A nanobody against a Brevundimonas (p)ppGpp synthetase/hydrolase

The target was the bifunctional (p)ppGpp synthetase/guanosine-3',5'-bis(diphosphate) 3'-pyrophosphohydrolase of Brevundimonas.

Target sequence, possibly a single domain: MGPESARAFAIRKHGEQRYDEHPYEHHLSQVVEILQSWTDDPDLLAAAWLHDTIEDTDTSRDDLMRLFGKRVAGLVWAVTAEGENRADKMSAIYRKIAENPDAALVKLADRVANVEAASPGSRHLERYLGEHEGFAKAIRPYVPADAWTRMEAAYQPGSPLV

Starting nanobody, numbered sequentially along the chain: DVQLVESGGGLVQAGGSLRLSCAASGFTFSKAEMYWGRQAPGKGREWVSGIGGSSGILAYASSVKGRFTISRDNAKNTLYLQMNNLKPEDTALYYCARLRISVYGGEWTVTYHWGQGTQVTVSS

Here is the predicted structure of the unmutated complex.
């Protein structure tokens, strides 16, 4: 099944879940939009729609493998948090991305979407800034400089005149 | 079919201004990262500026920062480059480009879809 089916599945599984004041689909669509600016790969786009389904819903890896295939399921698994605290969760994701580096571009799009959505001076933005050195070490080797430029730009105040 | 058609080039005296346009078709323009590049006679291609799909400016080459402004109009599927305080060293064929990234087996490839370009000539 392709990205459109992945979108429909994710909307159904997330149900009434919210991202701040928006339906969760809004966040997912922002991630997909960023990723689409870089690639047409249907598996990466599907994984972007599905990227929080294992973490936030009753969806299993086996469900995704059956419905979307081995590559999509592996991509989603690589970006699925595991652990009891934020540091452990990020370390687990970084380890899994090192084992499945195609997922790095999906995780990059996710982080860009989150940073672009965060209010200046917010606790969320401060957390992402604090994590950025570790994130760069783990992700930058697996993505091209062109995509990384978007990540760096996301931390700048969004001024079209720079 | 992807098409990128540049216009607005011409001959201009040093210190002058030009505004380049790039008409895009054959893809979802509003979602694409877009770039301006240039190629001076006898030299390789030089990256000039880039802009994100949500109209966020990504960066400028140091040689043009403060003088050039990239922008886009997603309703018109058009990319722009406003060039002010032009110098003879800005003389080049200017072209727009669309970025594509392919990823497979842990390896990535970046390709650009280029327009044909519009000539900018700055006389002293």

All structures and binding outcomes described here were computed, and none was measured in an experiment.

The first trial combined V103I and G106A in the binder's CDR3. Val103 lay against the target's Leu44 and Asp102 and made a backbone hydrogen bond to its Arg71, while the Gly106 backbone bonded to the same Asp102. Predicted binding was far weaker, and the variant could not be placed reliably. This stretch of the loop may have had little room for extra methyl groups, although neither mutation could be blamed alone.

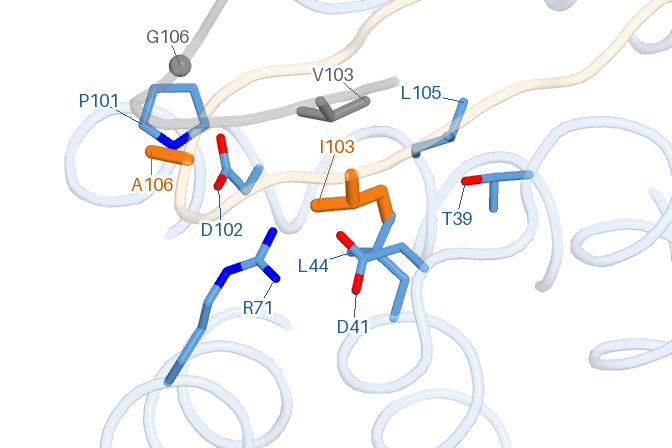
V103I and G106A laid onto the baseline pose, with old side chains in gray, new ones in orange and target residues, including Leu44, Arg71 and Asp102, in blue. The close-ups each come from a single predicted structure, whose polar contacts are dashed; the text counts only contacts that most of the models share.

The second trial made Y35R in CDR1, where the tyrosine only grazed target Asp146. The variant was predicted to bind much more weakly and had no dependable pose. Arginine could in principle complement the aspartate, so this contact did not explain the result. The starting design remained the baseline.

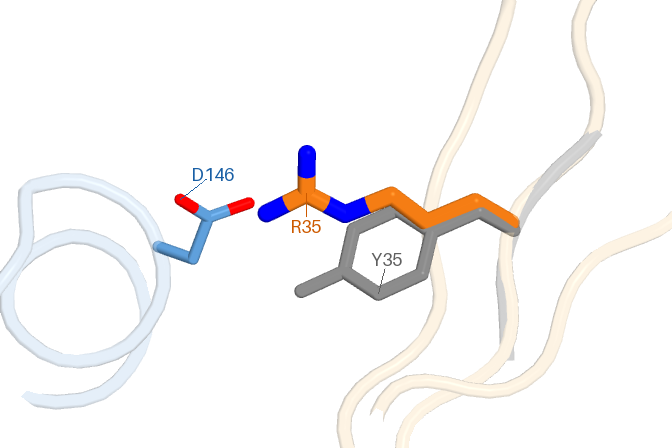
Y35R laid onto the baseline pose beside target Asp146.

The third trial introduced A32S in CDR1, at an alanine in light contact with target Ser37. Predicted binding was stronger, and the variant became the baseline. The serine touched Ser37 just as lightly, but the neighboring binder Glu33 gained a backbone-to-backbone hydrogen bond with that residue. The benefit may therefore have come from a small adjustment of the loop.

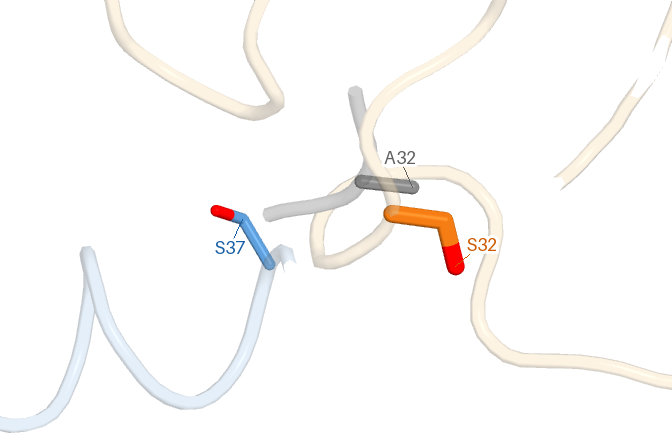
A32S beside target Ser37.

The fourth trial paired G52S in CDR2 with L99S in CDR3. Gly52 had no consistent contact with the target, and Leu99 rested against target Asp146. The pair strengthened predicted binding, and both mutations were carried forward. Ser52 packed against target Arg150, while Ser99 brushed target Trp38 and Asp146. Binder Lys65 now lay against target Val162 and hydrogen-bonded to its backbone. Meanwhile, binder Glu33 lost packing with target Ser37, and binder Ser54 lost a hydrogen bond to the target's own Glu33. Replacing a hydrophobic side chain beside a carboxylate may have helped, as may the added Arg150 contact, but the two effects were not separated.

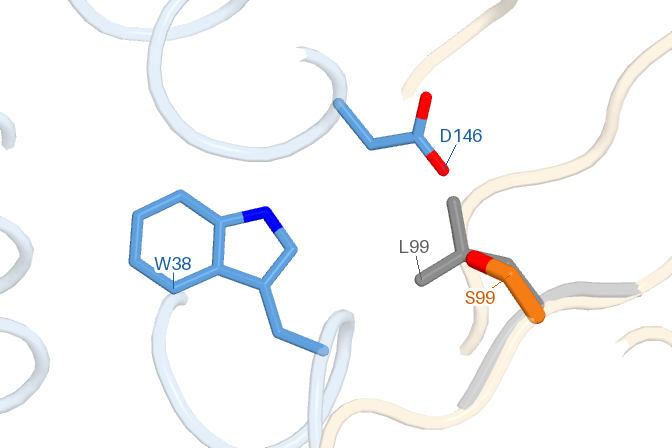
L99S with target Trp38 and Asp146.

In the fifth trial, Y112G removed a CDR3 side chain that hydrogen-bonded to target Asp146. Predicted binding weakened sharply, leaving no trustworthy model of the complex. Glycine offers neither a hydroxyl nor a ring, and it probably loosened the base of the loop as well.

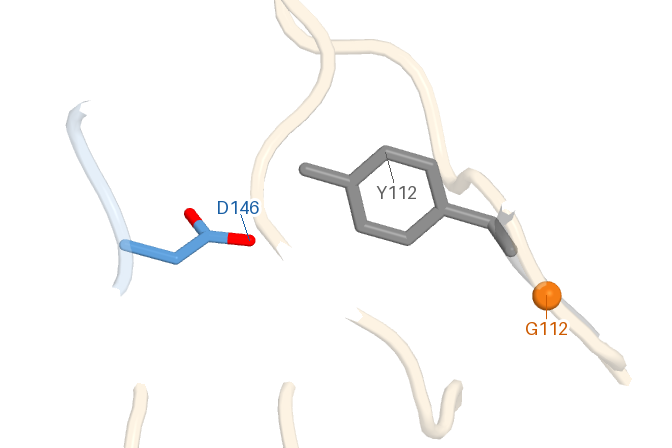
Y112G laid onto the baseline pose near target Asp146.

The sixth trial tested S54W in CDR2, where the serine made only glancing contact with target Arg150. The result was much weaker predicted binding. The tryptophan settled against target Glu33 and Val162, while binder Lys65 lost its hold on Val162. The bulky ring may have disturbed this edge of the interface more than its new contacts repaid.

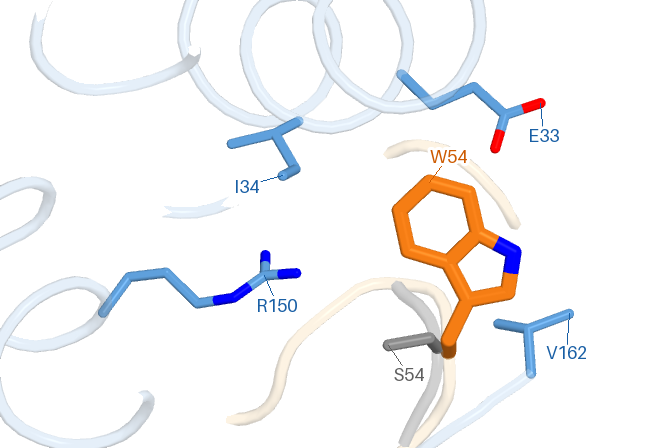
S54W with target Glu33, Ile34, Arg150 and Val162.

The seventh trial reversed a CDR1 charge with K31D. Lys31 shared a backbone-to-backbone hydrogen bond with target Ser37. Binding was predicted to be far weaker, and the binder's placement became uncertain. Aspartate could make the same backbone bond, so the side chain was the likelier cause, perhaps through repulsion from the target's nearby Glu33.

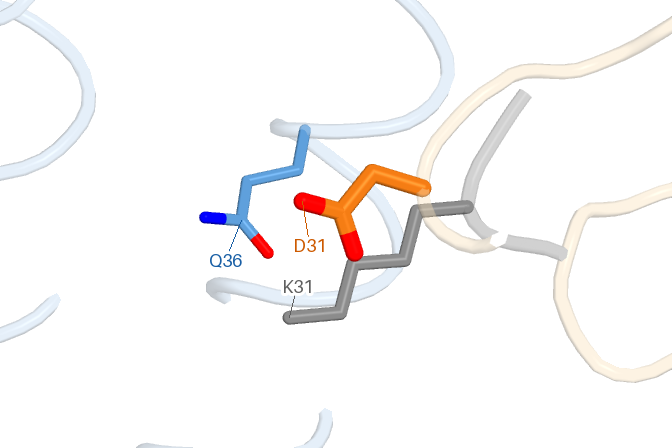
K31D beside target Gln36.

The eighth trial made E33F in the binder's CDR1. This glutamate formed a salt bridge with target Arg150, packed against and hydrogen-bonded to target Trp38, and bonded through its backbone to target Ser37. With phenylalanine, predicted binding was much weaker and no clear pose emerged. The ring could supply neither the charge nor the side-chain hydrogen bond, which probably accounted for the loss.

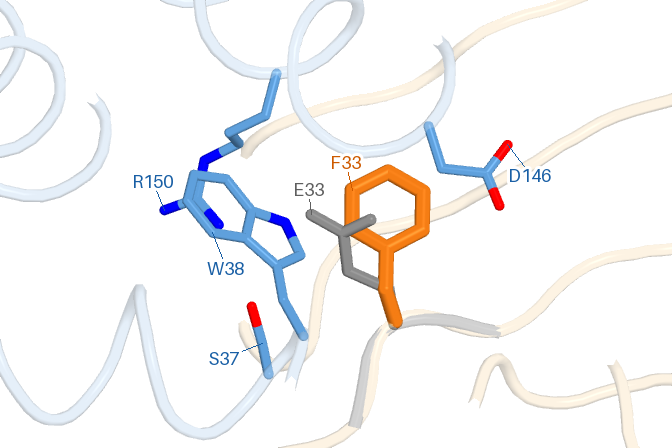
E33F laid onto the baseline pose with target Ser37, Trp38, Asp146 and Arg150.

The ninth trial, E33K, replaced the same binder glutamate, the partner of target Trp38 and Arg150. Predicted binding again fell steeply, with no reliable arrangement of the two proteins. Lysine would face the arginine with a like charge, suggesting that a long polar side chain was not enough here.

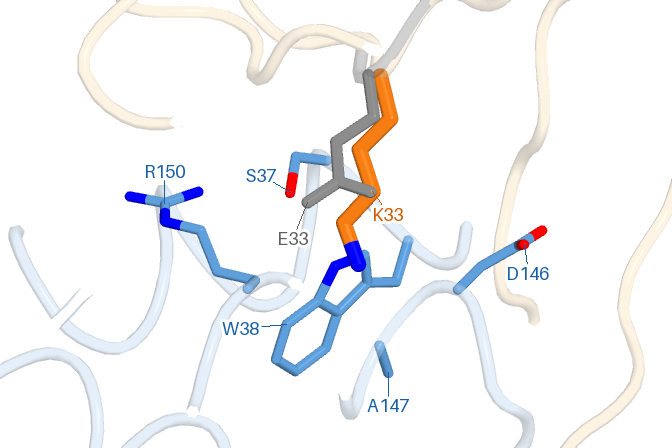
E33K laid onto the baseline pose near target Ser37, Trp38 and Arg150.

The tenth trial introduced Y35G. In the current baseline, binder Tyr35 packed against target Asp146. The glycine variant had far weaker predicted binding and could not be positioned with confidence. Removing the side chain probably left a gap beside the aspartate and withdrew support from neighboring binder residues.

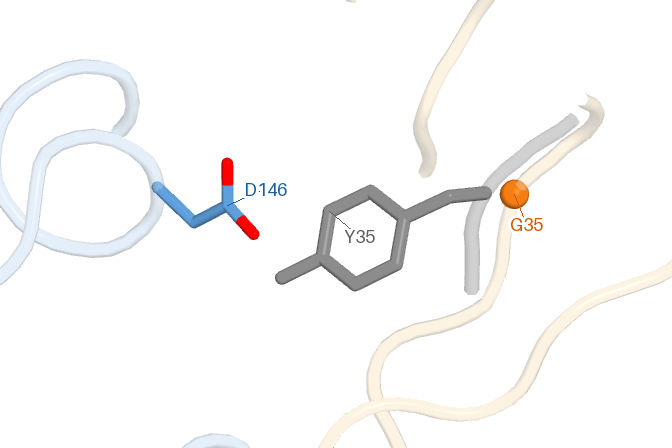
Y35G beside target Asp146.

In the eleventh trial, Y112H put a smaller polar ring in place of the binder tyrosine that hydrogen-bonded to target Asp146. This weakened predicted binding greatly. The histidine scarcely reached the aspartate, binder Glu33 lost its packing with target Trp38, and binder Lys65 let go of target Val162. Together with Y112G, the result suggested that the position needed the full reach of the tyrosine hydroxyl.

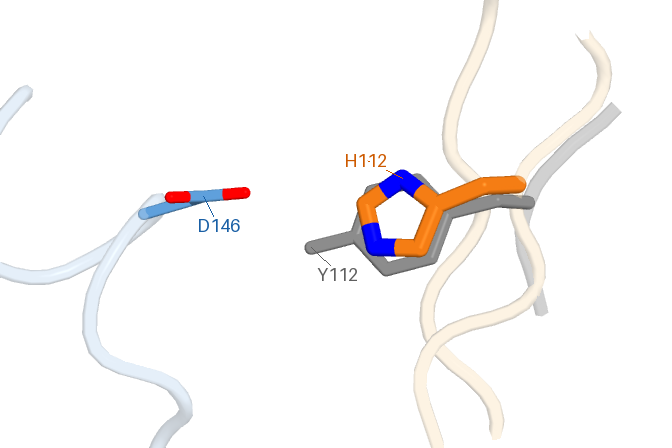
Y112H beside target Asp146.

The twelfth trial combined K31S in CDR1 with W108Y in CDR3. Lys31 made its backbone bond to target Ser37, and Trp108 lay across target Tyr142, Val143 and Pro144. Predicted binding was much weaker than that of the baseline. Tyr108 touched the same residues as the tryptophan, but Ser31 only skimmed target Glu33, Gln36 and Ser37, and binder Glu33 no longer packed against target Trp38. A shifted CDR1, a smaller ring over the hydrophobic patch, or both could have been responsible.

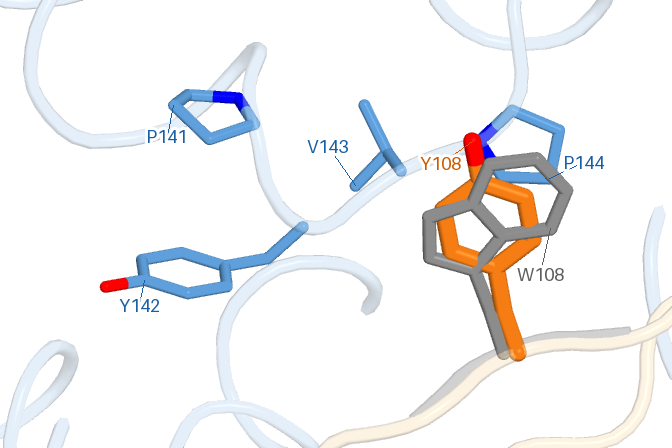
W108Y with target Pro141, Tyr142, Val143 and Pro144.

The thirteenth trial made V103K, at the CDR3 valine that sat against target Leu44 and Asp102 with its backbone bonded to target Arg71. Far weaker predicted binding followed, without a credible pose. Although target Asp41 and Asp102 offered opposite charges nearby, the site seemed to suit a compact nonpolar side chain, a reading also consistent with the earlier variant containing isoleucine.

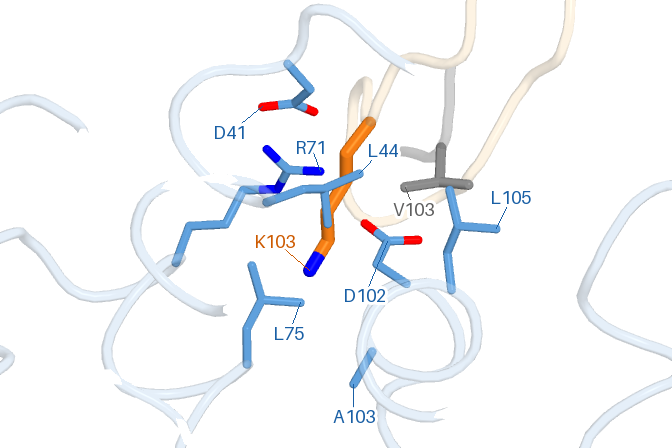
V103K laid onto the baseline pose among target Asp41, Leu44, Arg71 and Asp102.

The fourteenth trial tested L58Q in CDR2, where the leucine leaned on target Arg150. Predicted binding dropped by a wide margin. The glutamine made no lasting target contact, and although binder Ile57 now met Arg150, binder Lys65 lost its contacts with target Val162. Leucine probably gave the long arginine side chain a nonpolar surface that the amide could not match.

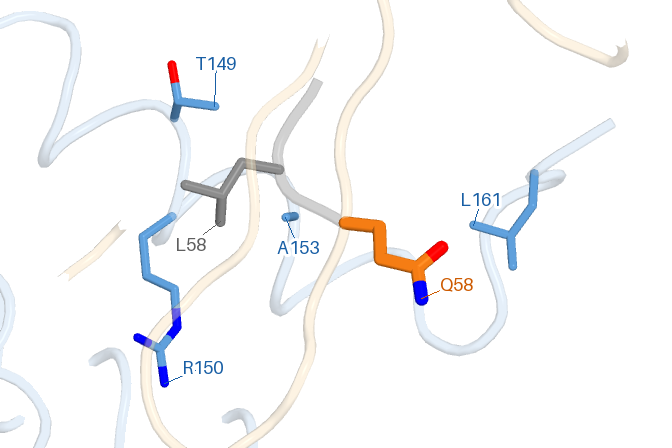
L58Q with target Thr149, Arg150, Ala153 and Leu161.

The fifteenth trial placed R98Y at the start of CDR3, where the arginine formed a salt bridge with target Asp40. The variant was expected to bind far more weakly, and its position on the target was unresolved. Loss of the charge pair was the simplest explanation, though the ring may also have disturbed the loop.

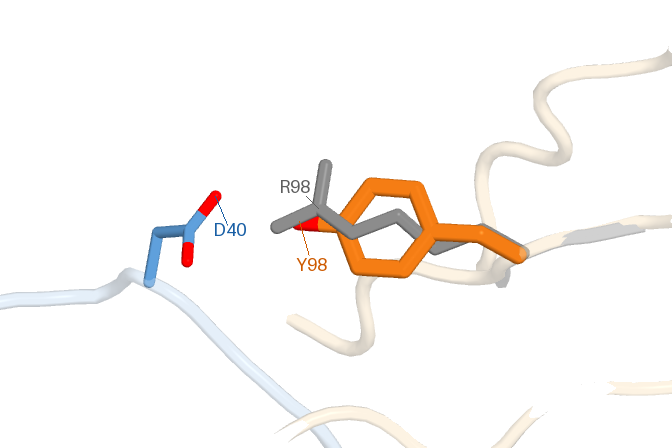
R98Y laid onto the baseline pose beside target Asp40.

The sixteenth trial joined E33Y and L58T. Both original binder residues contacted target Arg150, the glutamate by a salt bridge and the leucine by packing, and the glutamate also held target Ser37 and Trp38. Predicted binding was much weaker, with no well-defined complex. The damage could not be apportioned, but it agreed with the single mutations at both positions in suggesting that Arg150 needed an acidic partner and nonpolar support.

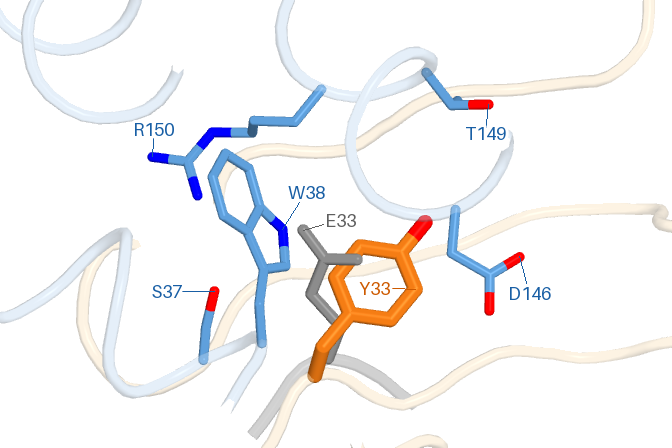
E33Y with target Ser37, Trp38, Asp146 and Arg150.

The seventeenth trial applied Y35R to the baseline carrying A32S, G52S and L99S, in which binder Tyr35 packed against target Asp146. Predicted binding became stronger, and the mutation was kept. Arg35 retained the packing and added a hydrogen bond to the Asp146 backbone, although no salt bridge was seen. Binder Lys65 lost its contacts with target Val162, so these appeared dispensable and were unlikely to explain the earlier setbacks alone. Since Y35R had greatly weakened predicted binding in the starting design, its effect depended on the intervening mutations. L99S may have opened room beside Asp146, but no variant isolated that possibility.

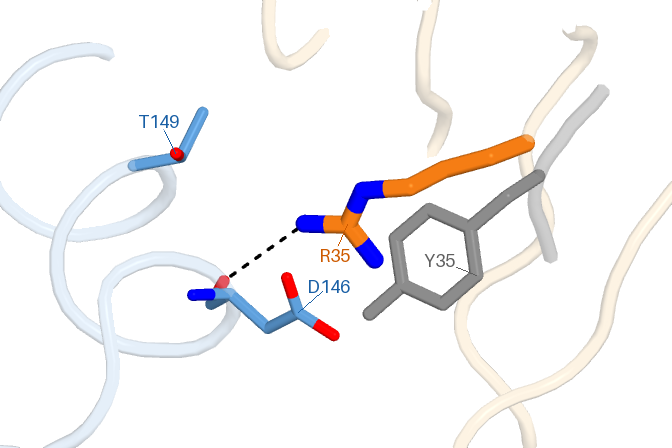
Y35R with target Asp146 and Thr149.

The best design overall carried A32S, Y35R, G52S and L99S. Its predicted binding was far stronger than that of the starting nanobody, and its interface was modelled with confidence.

Its sequence: DVQLVESGGGLVQAGGSLRLSCAASGFTFSKSEMRWGRQAPGKGREWVSGISGSSGILAYASSVKGRFTISRDNAKNTLYLQMNNLKPEDTALYYCARSRISVYGGEWTVTYHWGQGTQVTVSS

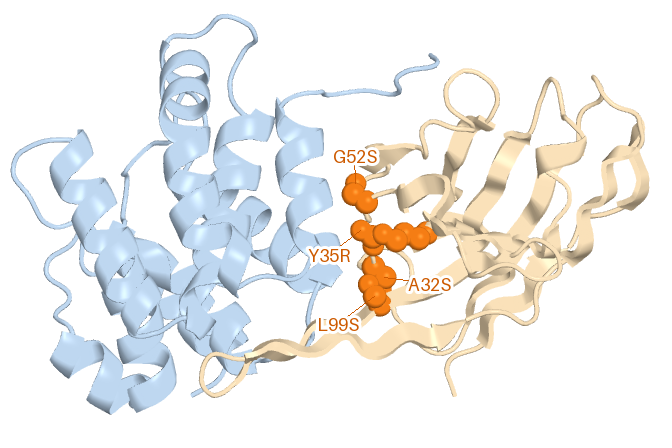
The whole final complex, with the target in pale blue, the binder in pale orange and side chains that differ from the start as orange spheres.

The predictions favored a binder that gave the target's charged residues well-placed partners. Target Arg150 was best served by an acidic Glu33, which also engaged target Trp38, and by a nonpolar Leu58. Target Asp40 called for positive charge, supplied by binder Arg100 and, in at least one baseline, Arg98. Around target Asp146, the preferred binder residues were hydrogen-bond donors of suitable length: a long Tyr112, a small Ser99 and, with the three new serines present, Arg35.

Nonpolar packing came largely from CDR3. Binder Ile101, which was never varied, lay against target Trp38, Leu105, Pro144 and Ala147, a compact Val103 met target Leu44, and a broad Trp108 covered target Tyr142 to Pro144. Backbone bonds from binder Gly105 and Gly106 to target Asp102, and from binder Lys31 to target Ser37, also held the loops against the surface. On the binder, the predictions disfavored losing the charge at 33 or 98, shortening Tyr112, and introducing glycine at 35, an acid at 31, a bulky ring at 54, a polar residue at 58 or lysine at 103.